# Editing a minibinder against a YceI-like protein

The target is a lipid/polyisoprenoid-binding YceI-like domain-containing protein from the Chryseobacterium group.

Target sequence: MKLLYLLFGFITIVAQAQDNFVQINGNTNVNSFRCVNNKFKAETGVYTFSEKTLPNIILKVNDFDCGNKMMTKDFQKILNSEKYPEMTIKFINFTKTQKSYNAVVEVRMMNQSKRYNVEFNVENNKMIGRKNVKFSDFNITPPKKMGGMIVVKDDLNLIFSLSTKI

Starting binder sequence: QKYPVFHWSLFDDPPPNLERFPEDIQEQRAKLKRLERQYLAAKGDDERRREIHKEFIREIYVLFRMLQRYQRELERAAQ

Co-folded model of the target and the binder:
């Protein structure tokens, strides 16, 4: 007696893409801007946070997208992307606290580097951190336009979202 | 969530590629540049400068709406 054969299709291939981004939020006296870079990947598929290995991320400034072509070009000019095509994010240290993680993160933008203490949380296999920084931290003077009636504010908000296994 | 269009370079002298913008955007930019000239000429007259600045704020939001409409038109044409 032949038994019933169950034919299982093994064609379910779920491509797990890294979903990494760095976001820069800023303001003027008349509007705000939000620029996202999601064009970078860890070589091994996730970022590793261990005593021996911490992320060293190189971003192309021209990969930032500010929601339209013209705003994106203005952002690239502020960062002088023709002379300084790369931005880097280097984790210097990484420690677990009771409910979160703390890191010293070195951000290089243009020809300046600054280190920040950043608190990170893990959510859905992502290491998520936020930090308020300033254009002036990087010797960037935001432009004033229209005799000073348009003013770009010095304060920026950085958001990091990095795929990780924990 | 879409942010307002931000075009600092549109206010440069000369602005890049101004002639490629629709006429209404070119005219609104010219209006804002006239307000800039009035603002600079009113140096030392704080009351006059505050009045010009208030009008400038109203008129720059008009320009932002024009630019948002133009952006949507470009996106449709690219599809």
């Amino acid at each position: 007696m032949k038994l019933l054969y169950l034919l299982f299709g093994f064609i379910t291939i779920v491509a797990q893409a890294q979903d990494n981004f760095v976001q820069i939020n800023g303001n003027t006296n008349v509007n705000s801007f939000r620029c996202v870079n999601n064009k970078f990947k860890a070589e091994t598929g996730v970022y590793t946070f261990s005593e021996k290995t911490l992320p060293n991320i190189i971003l192309k400034v021209n990969d930032f997208d500010c929601g339209n072509k013209m705003m994106t070009k203005d952002f690239q000019k502020i960062l002088n992307s023709e002379k300084y095509p790369e931005m880097t994010i280097k984790f210097i240290n990484f420690t677990k606290t009771q409910k979160s993680y703390n890191a010293v993160v070195e951000v290089r933008m243009m020809n300046q580097s600054k280190r920040y203490n950043v608190e990170f949380n893990v959510e859905n296999n992502k290491m998520i951190g936020r930090k308020n920084v300033k254009f002036s931290d990087f010797n960037i003077t935001p432009p004033k336009k229209m005799g000073g009636m348009i003013v770009v504010k010095d304060d920026l908000n950085l958001i990091f979202s990095l795929s990780t296994k924990i | 969530q879409k942010y307002p269009v931000f075009h600092w370079s549109l206010f440069d002298d000369p602005p890049p590629n101004l002639e490629r913008f629709p006429e209404d955007i070119q005219e609104q930019r010219a209006k804002l540049k006239r307000l800039e000239r009035q603002y600079l000429a009113a140096k030392g007259d704080d009351e006059r400068r505050r009045e010009i600045h208030k009008e400038f704020i109203r008129e720059i939001y008009v320009l932002f709406r024009m630019l948002q409409r133009y952006q949507r038109e470009l996106e449709r044409a690219a599809q």

Each effect described here rests on a model's assessment of a predicted interface, so structures and outcomes alike are computed rather than measured.

## The N-terminal loop and the second helix

What does H7F/F11L/K43E/H53K do to the starting binder? Predicted binding is essentially unchanged. In the binder's N-terminal loop, position 7 trades packing against target M70 for a backbone hydrogen bond to target D74, and the smaller L11 keeps target M146 but lets go of I150. Binder position 43 makes no lasting contact in either form, and position 53 still lies against target M149. Opposing effects could be cancelling here. The starting design remains the running best.

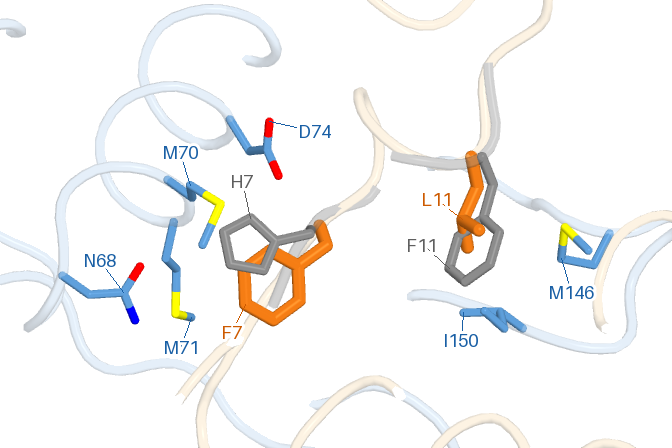
H7F and F11L near target M70, D74, M146 and I150, with old side chains in gray, new ones in orange and target residues in blue. Each close-up shows one of several predicted models, with close polar atoms joined by dashes; the discussion ignores those that don't recur across predictions.

How does F64R, in the binder's second helix, compare? It ranks worse. F64 rests against target V30 and N31, whereas arginine makes only a hydrogen bond to the V30 backbone. Binder Y61 loses its own bond to that backbone, and binder S9 loses its bond to target D74. A charged side chain seems a poor substitute for nonpolar cover here.

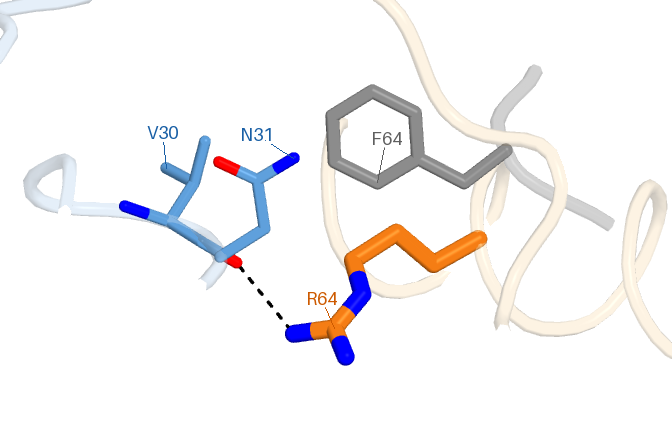
F64R beside target V30 and N31.

What if the loop takes a charge, with F6K? The design ranks about the same and is not kept. F6 lies against target M71, while the lysine only grazes target S32. The binder shifts, losing some loop contacts around target M70, D74 and I78, but its L10 reaches target M146 and its D12 bonds to target N68. These exchanges may balance out.

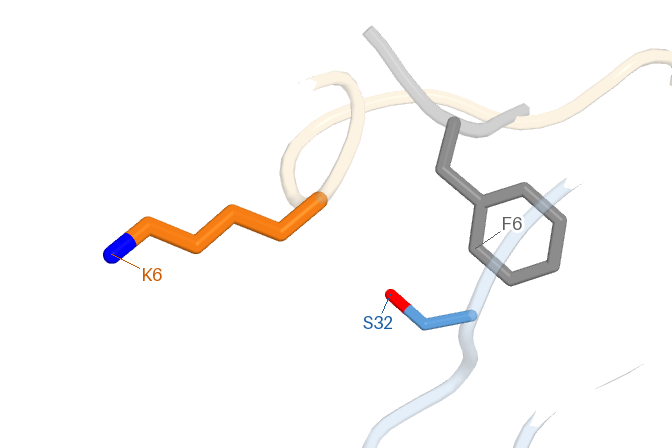
F6K near target S32, with the old binder laid onto the new pose.

## The helices around target M146, M149 and I150

Where does S9G/H53W/F56H/I60M leave the design? The predicted loss is large, and the model cannot place the binder with confidence. In the running best, S9 bonds to target D74, while H53, F56 and I60 of the second helix together cover target V30, M146, M149 and I150. Removing the serine hydroxyl or putting a polar histidine among these greasy side chains could each be costly, but the four edits cannot be separated.

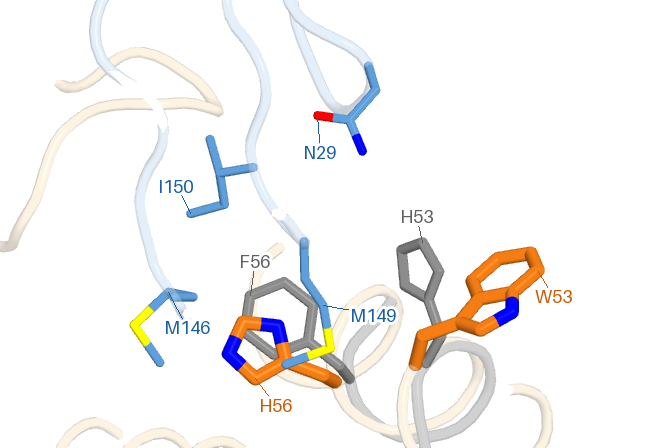
F56H and H53W near target M146, M149 and I150, with the variant laid onto the earlier pose.

What comes of E36Y, in the first helix? The modelled interface deteriorates sharply, leaving no reliable pose. Binder E36 lies along target M146 and hydrogen bonds to the backbone of G147. A bulky ring probably cannot reproduce that close fit against the target's loop.

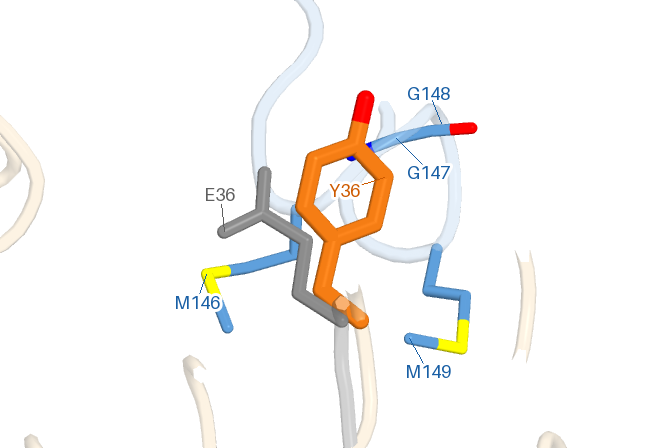
E36Y by target M146, G147 and M149, with the variant laid onto the earlier pose.

How does F6Y/Y39H/H53Y/F56E fare? It ranks worse, and the binder docks differently. Binder positions 39, 53 and 56 all used to touch target M149. Now E56 forms a salt bridge with target R34, Y53 lies against that arginine and bonds to its backbone, and H39 brushes it. Y6 leaves target M71 for faint contacts elsewhere. The new polar pairings apparently do not repay the lost hydrophobic packing, though no single edit can be blamed.

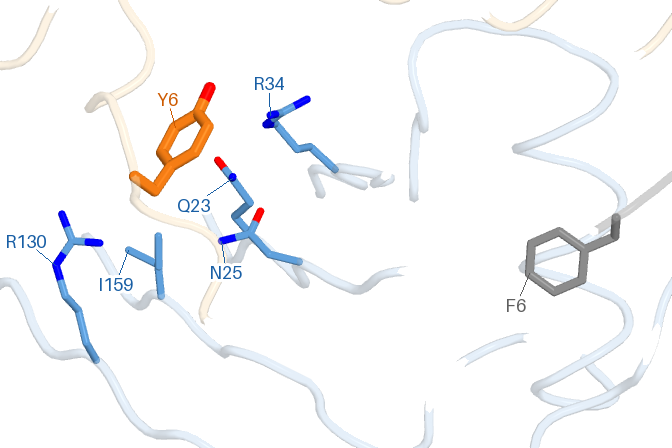
F6Y near target Q23, R130 and I159, with the old binder laid onto the new pose.

## The loop beside target M70 and M71

What happens with H7P alone? Predicted binding is improved, and this design becomes the running best. The histidine touches target M70, whereas the proline touches both M70 and M71. Binder F6 now reaches target N31 and P16 reaches M70, although binder Q71 loses contact with target N68. Proline offers a compact nonpolar ring and restricts the backbone, which may hold the loop in a shape that suits the two methionines.

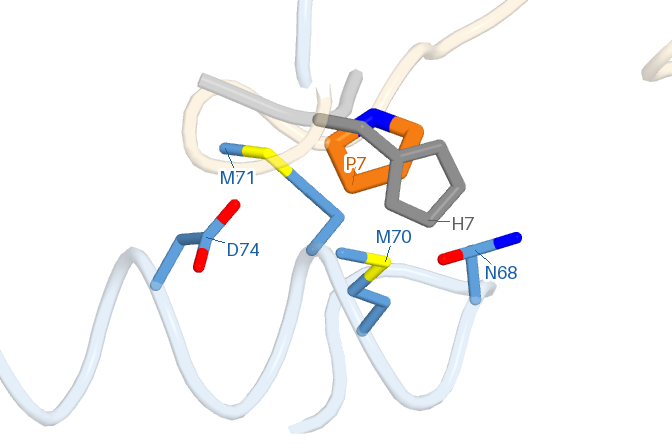
H7P beside target M70, M71, N68 and D74.

## Side chains facing target M146

Does L32I, in the first helix, make a difference? It brings a predicted loss. Binder L32 only skims target M146, and isoleucine sits more fully against it, so the contacts do not explain the result. One possibility is that isoleucine, which branches close to the backbone, suits the helix less well.

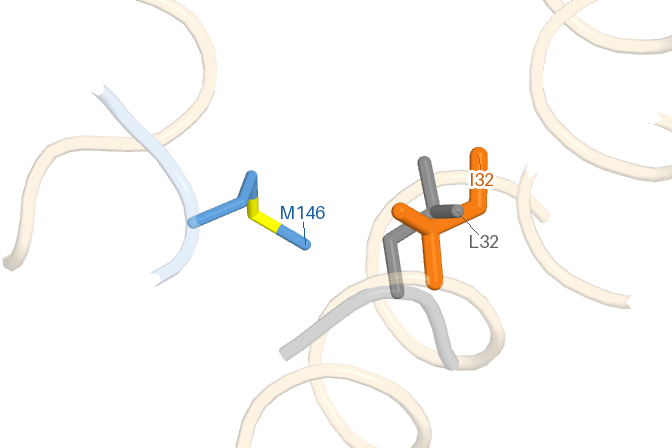
L32I next to target M146.

And what of a larger ring, with F56W? This design ranks worse than the running best. Tryptophan keeps the phenylalanine's contacts with target M146, M149 and I150 and adds V30. Its neighbours give ground, however: binder K33 loses M146, H53 loses M149 and I60 loses V30. Despite some new contacts elsewhere, the extra bulk appears to disturb an already well-filled space.

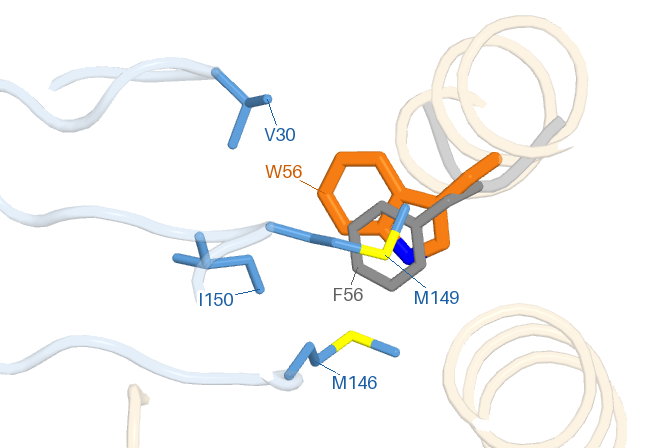
F56W among target V30, M146, M149 and I150.

What follows from F6E/L35F/F56Y/I60M? Predicted binding is greatly reduced, and no dependable pose emerges. In the running best, F6, F56 and I60 all touch target I150, and L35 is just within reach of target M149. The edits bring a charge and a hydroxyl to this nonpolar patch and reshape two other side chains. Any of these might contribute.

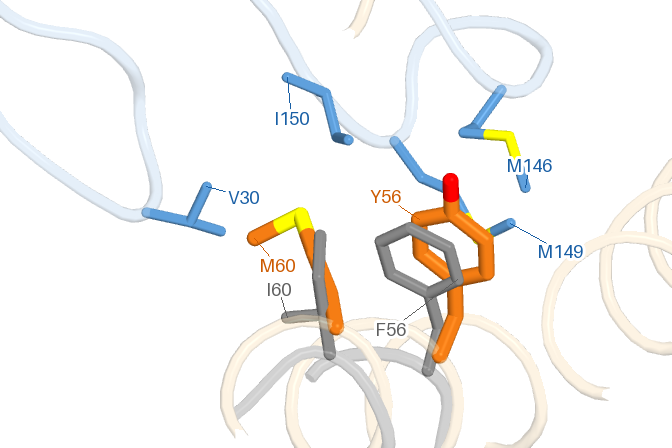
F56Y and I60M near target V30, M146, M149 and I150, with the variant laid onto the earlier pose.

## The N-terminus and target N31, G67 and N68

How does V5W/F6L/F11L/F64M compare? The modelled interface improves, and all four edits join H7P in the running best. Binder V5 touches target M71; tryptophan keeps that contact, extends over G67 and N68, and hydrogen bonds to the G67 backbone. L6 makes only light contacts, L11 keeps target M146 without I150, and M64 covers target V30 and N31 as the phenylalanine did. W5 has the most visible new interactions, but the gain belongs to the group.

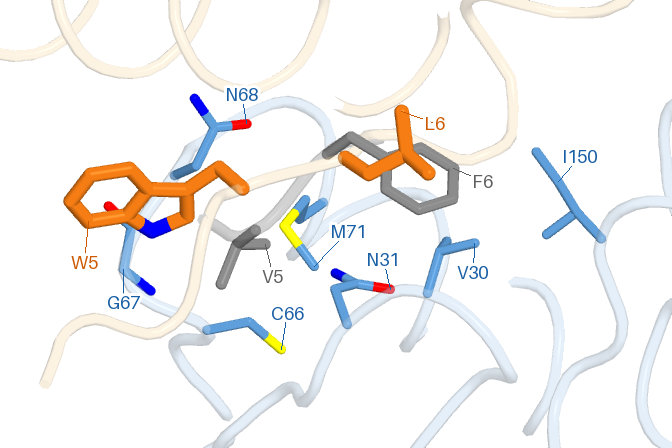
V5W and F6L near target N31, G67, N68, M71 and I150.

What does P4V change next door? The ranking hardly moves, so P4 stays. Both residues hydrogen bond to target N31 through their backbone, which may explain why the side chain matters little. Binder Y3 gains contact with target F33, while W5 loses its hold on target G67, suggesting that this hold is dispensable.

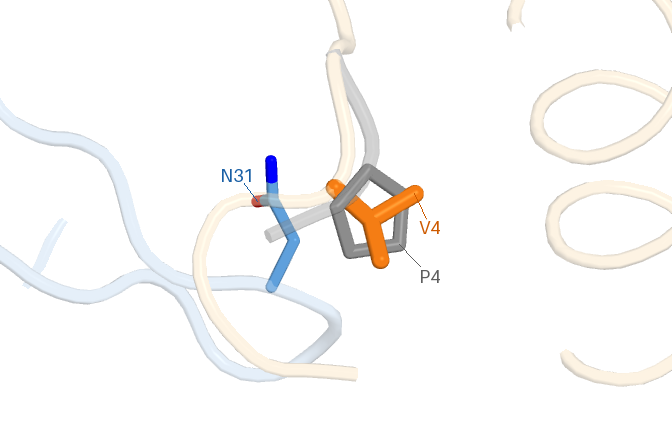
P4V beside target N31.

## Helix and loop contacts with target K145 to I150

What is the effect of L32K/E36D/I57T/Q71N? The design ranks far worse, and its placement becomes uncertain. Beforehand, binder E36 lies against target M146, binder Q71 bonds to target N68, and L32 and I57 are at the fringe of the interface. Aspartate and asparagine each shorten a contacting side chain, while lysine and threonine make the fringe more polar. Lost reach is one plausible cause among several.

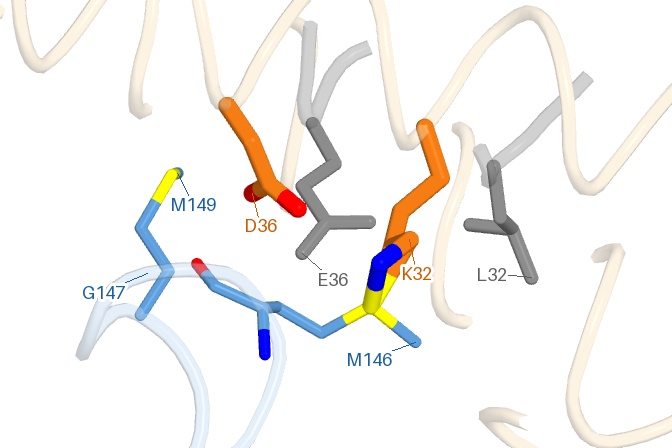
E36D and L32K near target M146, G147 and M149.

What does a single added hydroxyl do, in F56Y? It produces a large predicted loss. Tyrosine touches the same target M146, M149 and I150 as phenylalanine. Binder W5 loses its bond to target G67, but that also happens with P4V at no evident cost, so the contacts hardly account for the drop. Burying a polar hydroxyl in a snug, nonpolar site is a likely explanation.

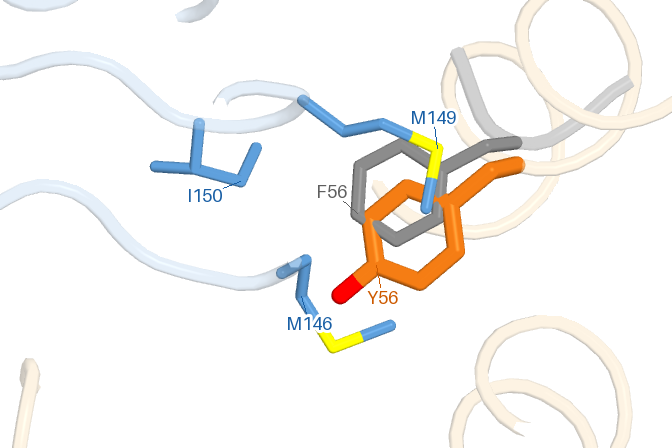
F56Y against target M146, M149 and I150.

How does S9G/L11R/D12T/F56L turn out? Predicted binding falls steeply, and the model finds no convincing placement. The edits remove binder S9's side-chain bond to target D74 and binder D12's salt bridge with target K145. They also put a charge where L11 meets target M146 and shrink the ring at position 56 to a leucine. With so much altered, the share of each is unknown.

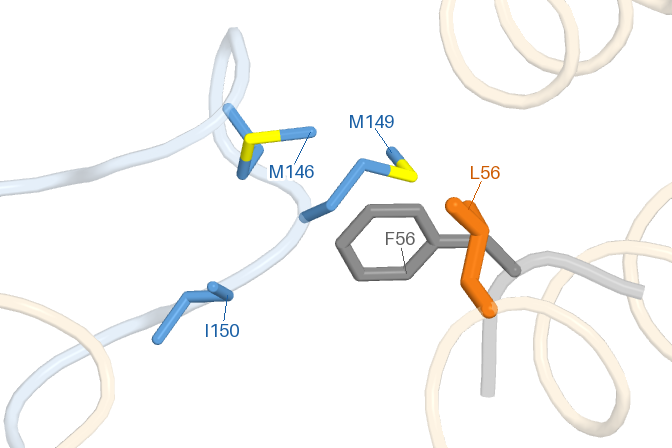
F56L near target M146, M149 and I150.

What about L11N by itself? The modelled interface deteriorates greatly. Binder L11 rests on target M146, while the similarly sized but polar asparagine finds no lasting partner. Binder L10 picks up M146, but W5 loses target G67 and P7 loses target M71. Since both phenylalanine and leucine serve at position 11, nonpolar character appears to matter more than exact shape.

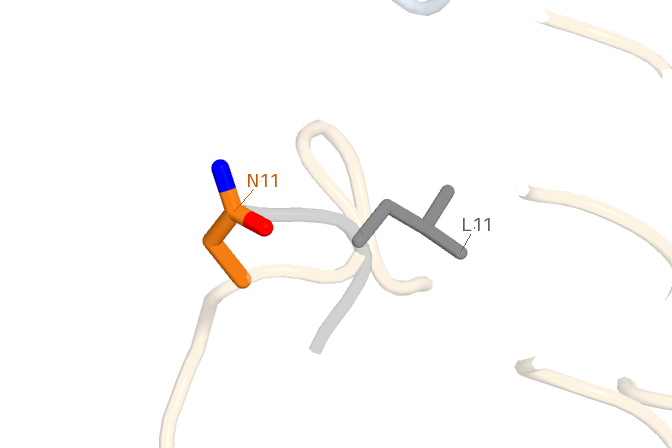
L11N, with the old binder laid onto the new pose.

## Beside target M149 and D74

What does H53K do on its own? It ranks better and becomes the running best. Like the histidine, the lysine lies against target M149, and the only new contact is a backbone hydrogen bond from binder Y3 to target N31. The contacts therefore explain little. Lysine's flexible carbon chain may fit the methionine while leaving its charge in water. The same edit is part of the first design, which shows no net gain, so its effect may depend on the surrounding sequence.

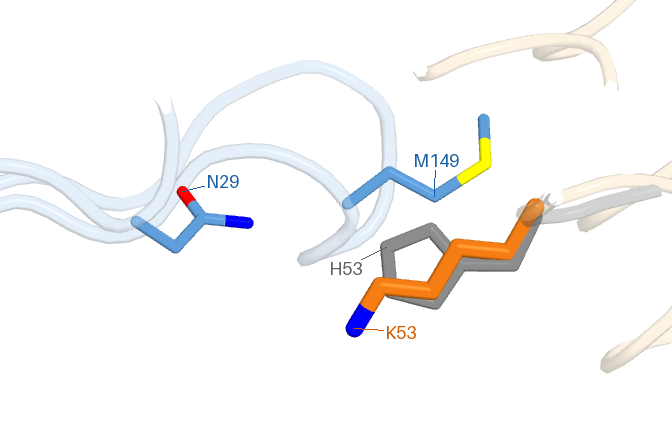
H53K near target M149 and N29.

How does the loop respond to W8L? Predicted binding stays about level, and W8 is retained. The tryptophan touches target F33, M71, D74, I78, P143 and V152. Leucine instead lies against K145 and I150, keeping the backbone hydrogen bond to D74. Meanwhile binder Y3 gains target S32 and R34, and P4 takes over its bond to N31. These adjustments may compensate, showing that a residue with many contacts can still be replaceable.

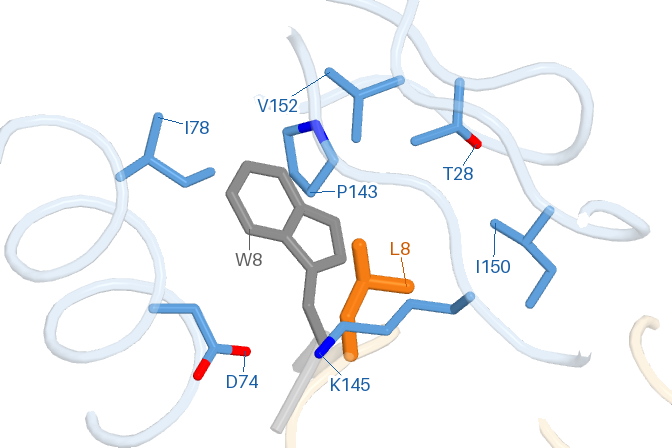
W8L among target D74, I78, P143, K145, I150 and V152.

## What the target asks of a binder

The best design overall carries V5W/F6L/H7P/F11L/H53K/F64M. It ranks far better than the start, and its interface is predicted with confidence.

Final binder sequence: QKYPWLPWSLLDDPPPNLERFPEDIQEQRAKLKRLERQYLAAKGDDERRREIKKEFIREIYVLMRMLQRYQRELERAAQ

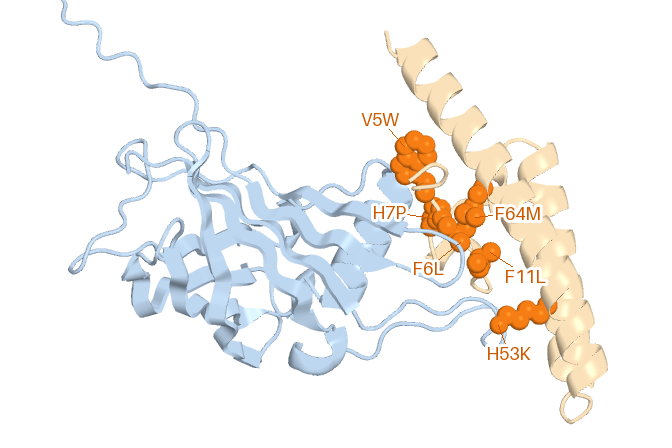
The whole final complex, with the target in pale blue, the binder in pale orange and the side chains that differ from the start as orange spheres.

The predictions favor close nonpolar cover of target M146, M149 and I150. Binder position 56 is central and does best as phenylalanine, since both tryptophan and tyrosine rank lower. Around it, the modelled interface prefers a hydrophobic residue at 11, glutamate at 36, leucine over isoleucine at 32, and lysine at 53. Binder I60 and a nonpolar residue at 64 extend the cover to target V30.

In the binder's loop, the predictions favor proline at 7, beside target M70. Tryptophan at 5, against target N68, arrives as part of a favorable group. Binder S9 and D12 supply polar links to target D74 and K145, though neither is tested alone. Positions 4, 6 and 8 tolerate the single replacements tried.

The changes to avoid, by these predictions, are added bulk or polarity at 56, a polar side chain at 11, a large ring at 36 and arginine at 64.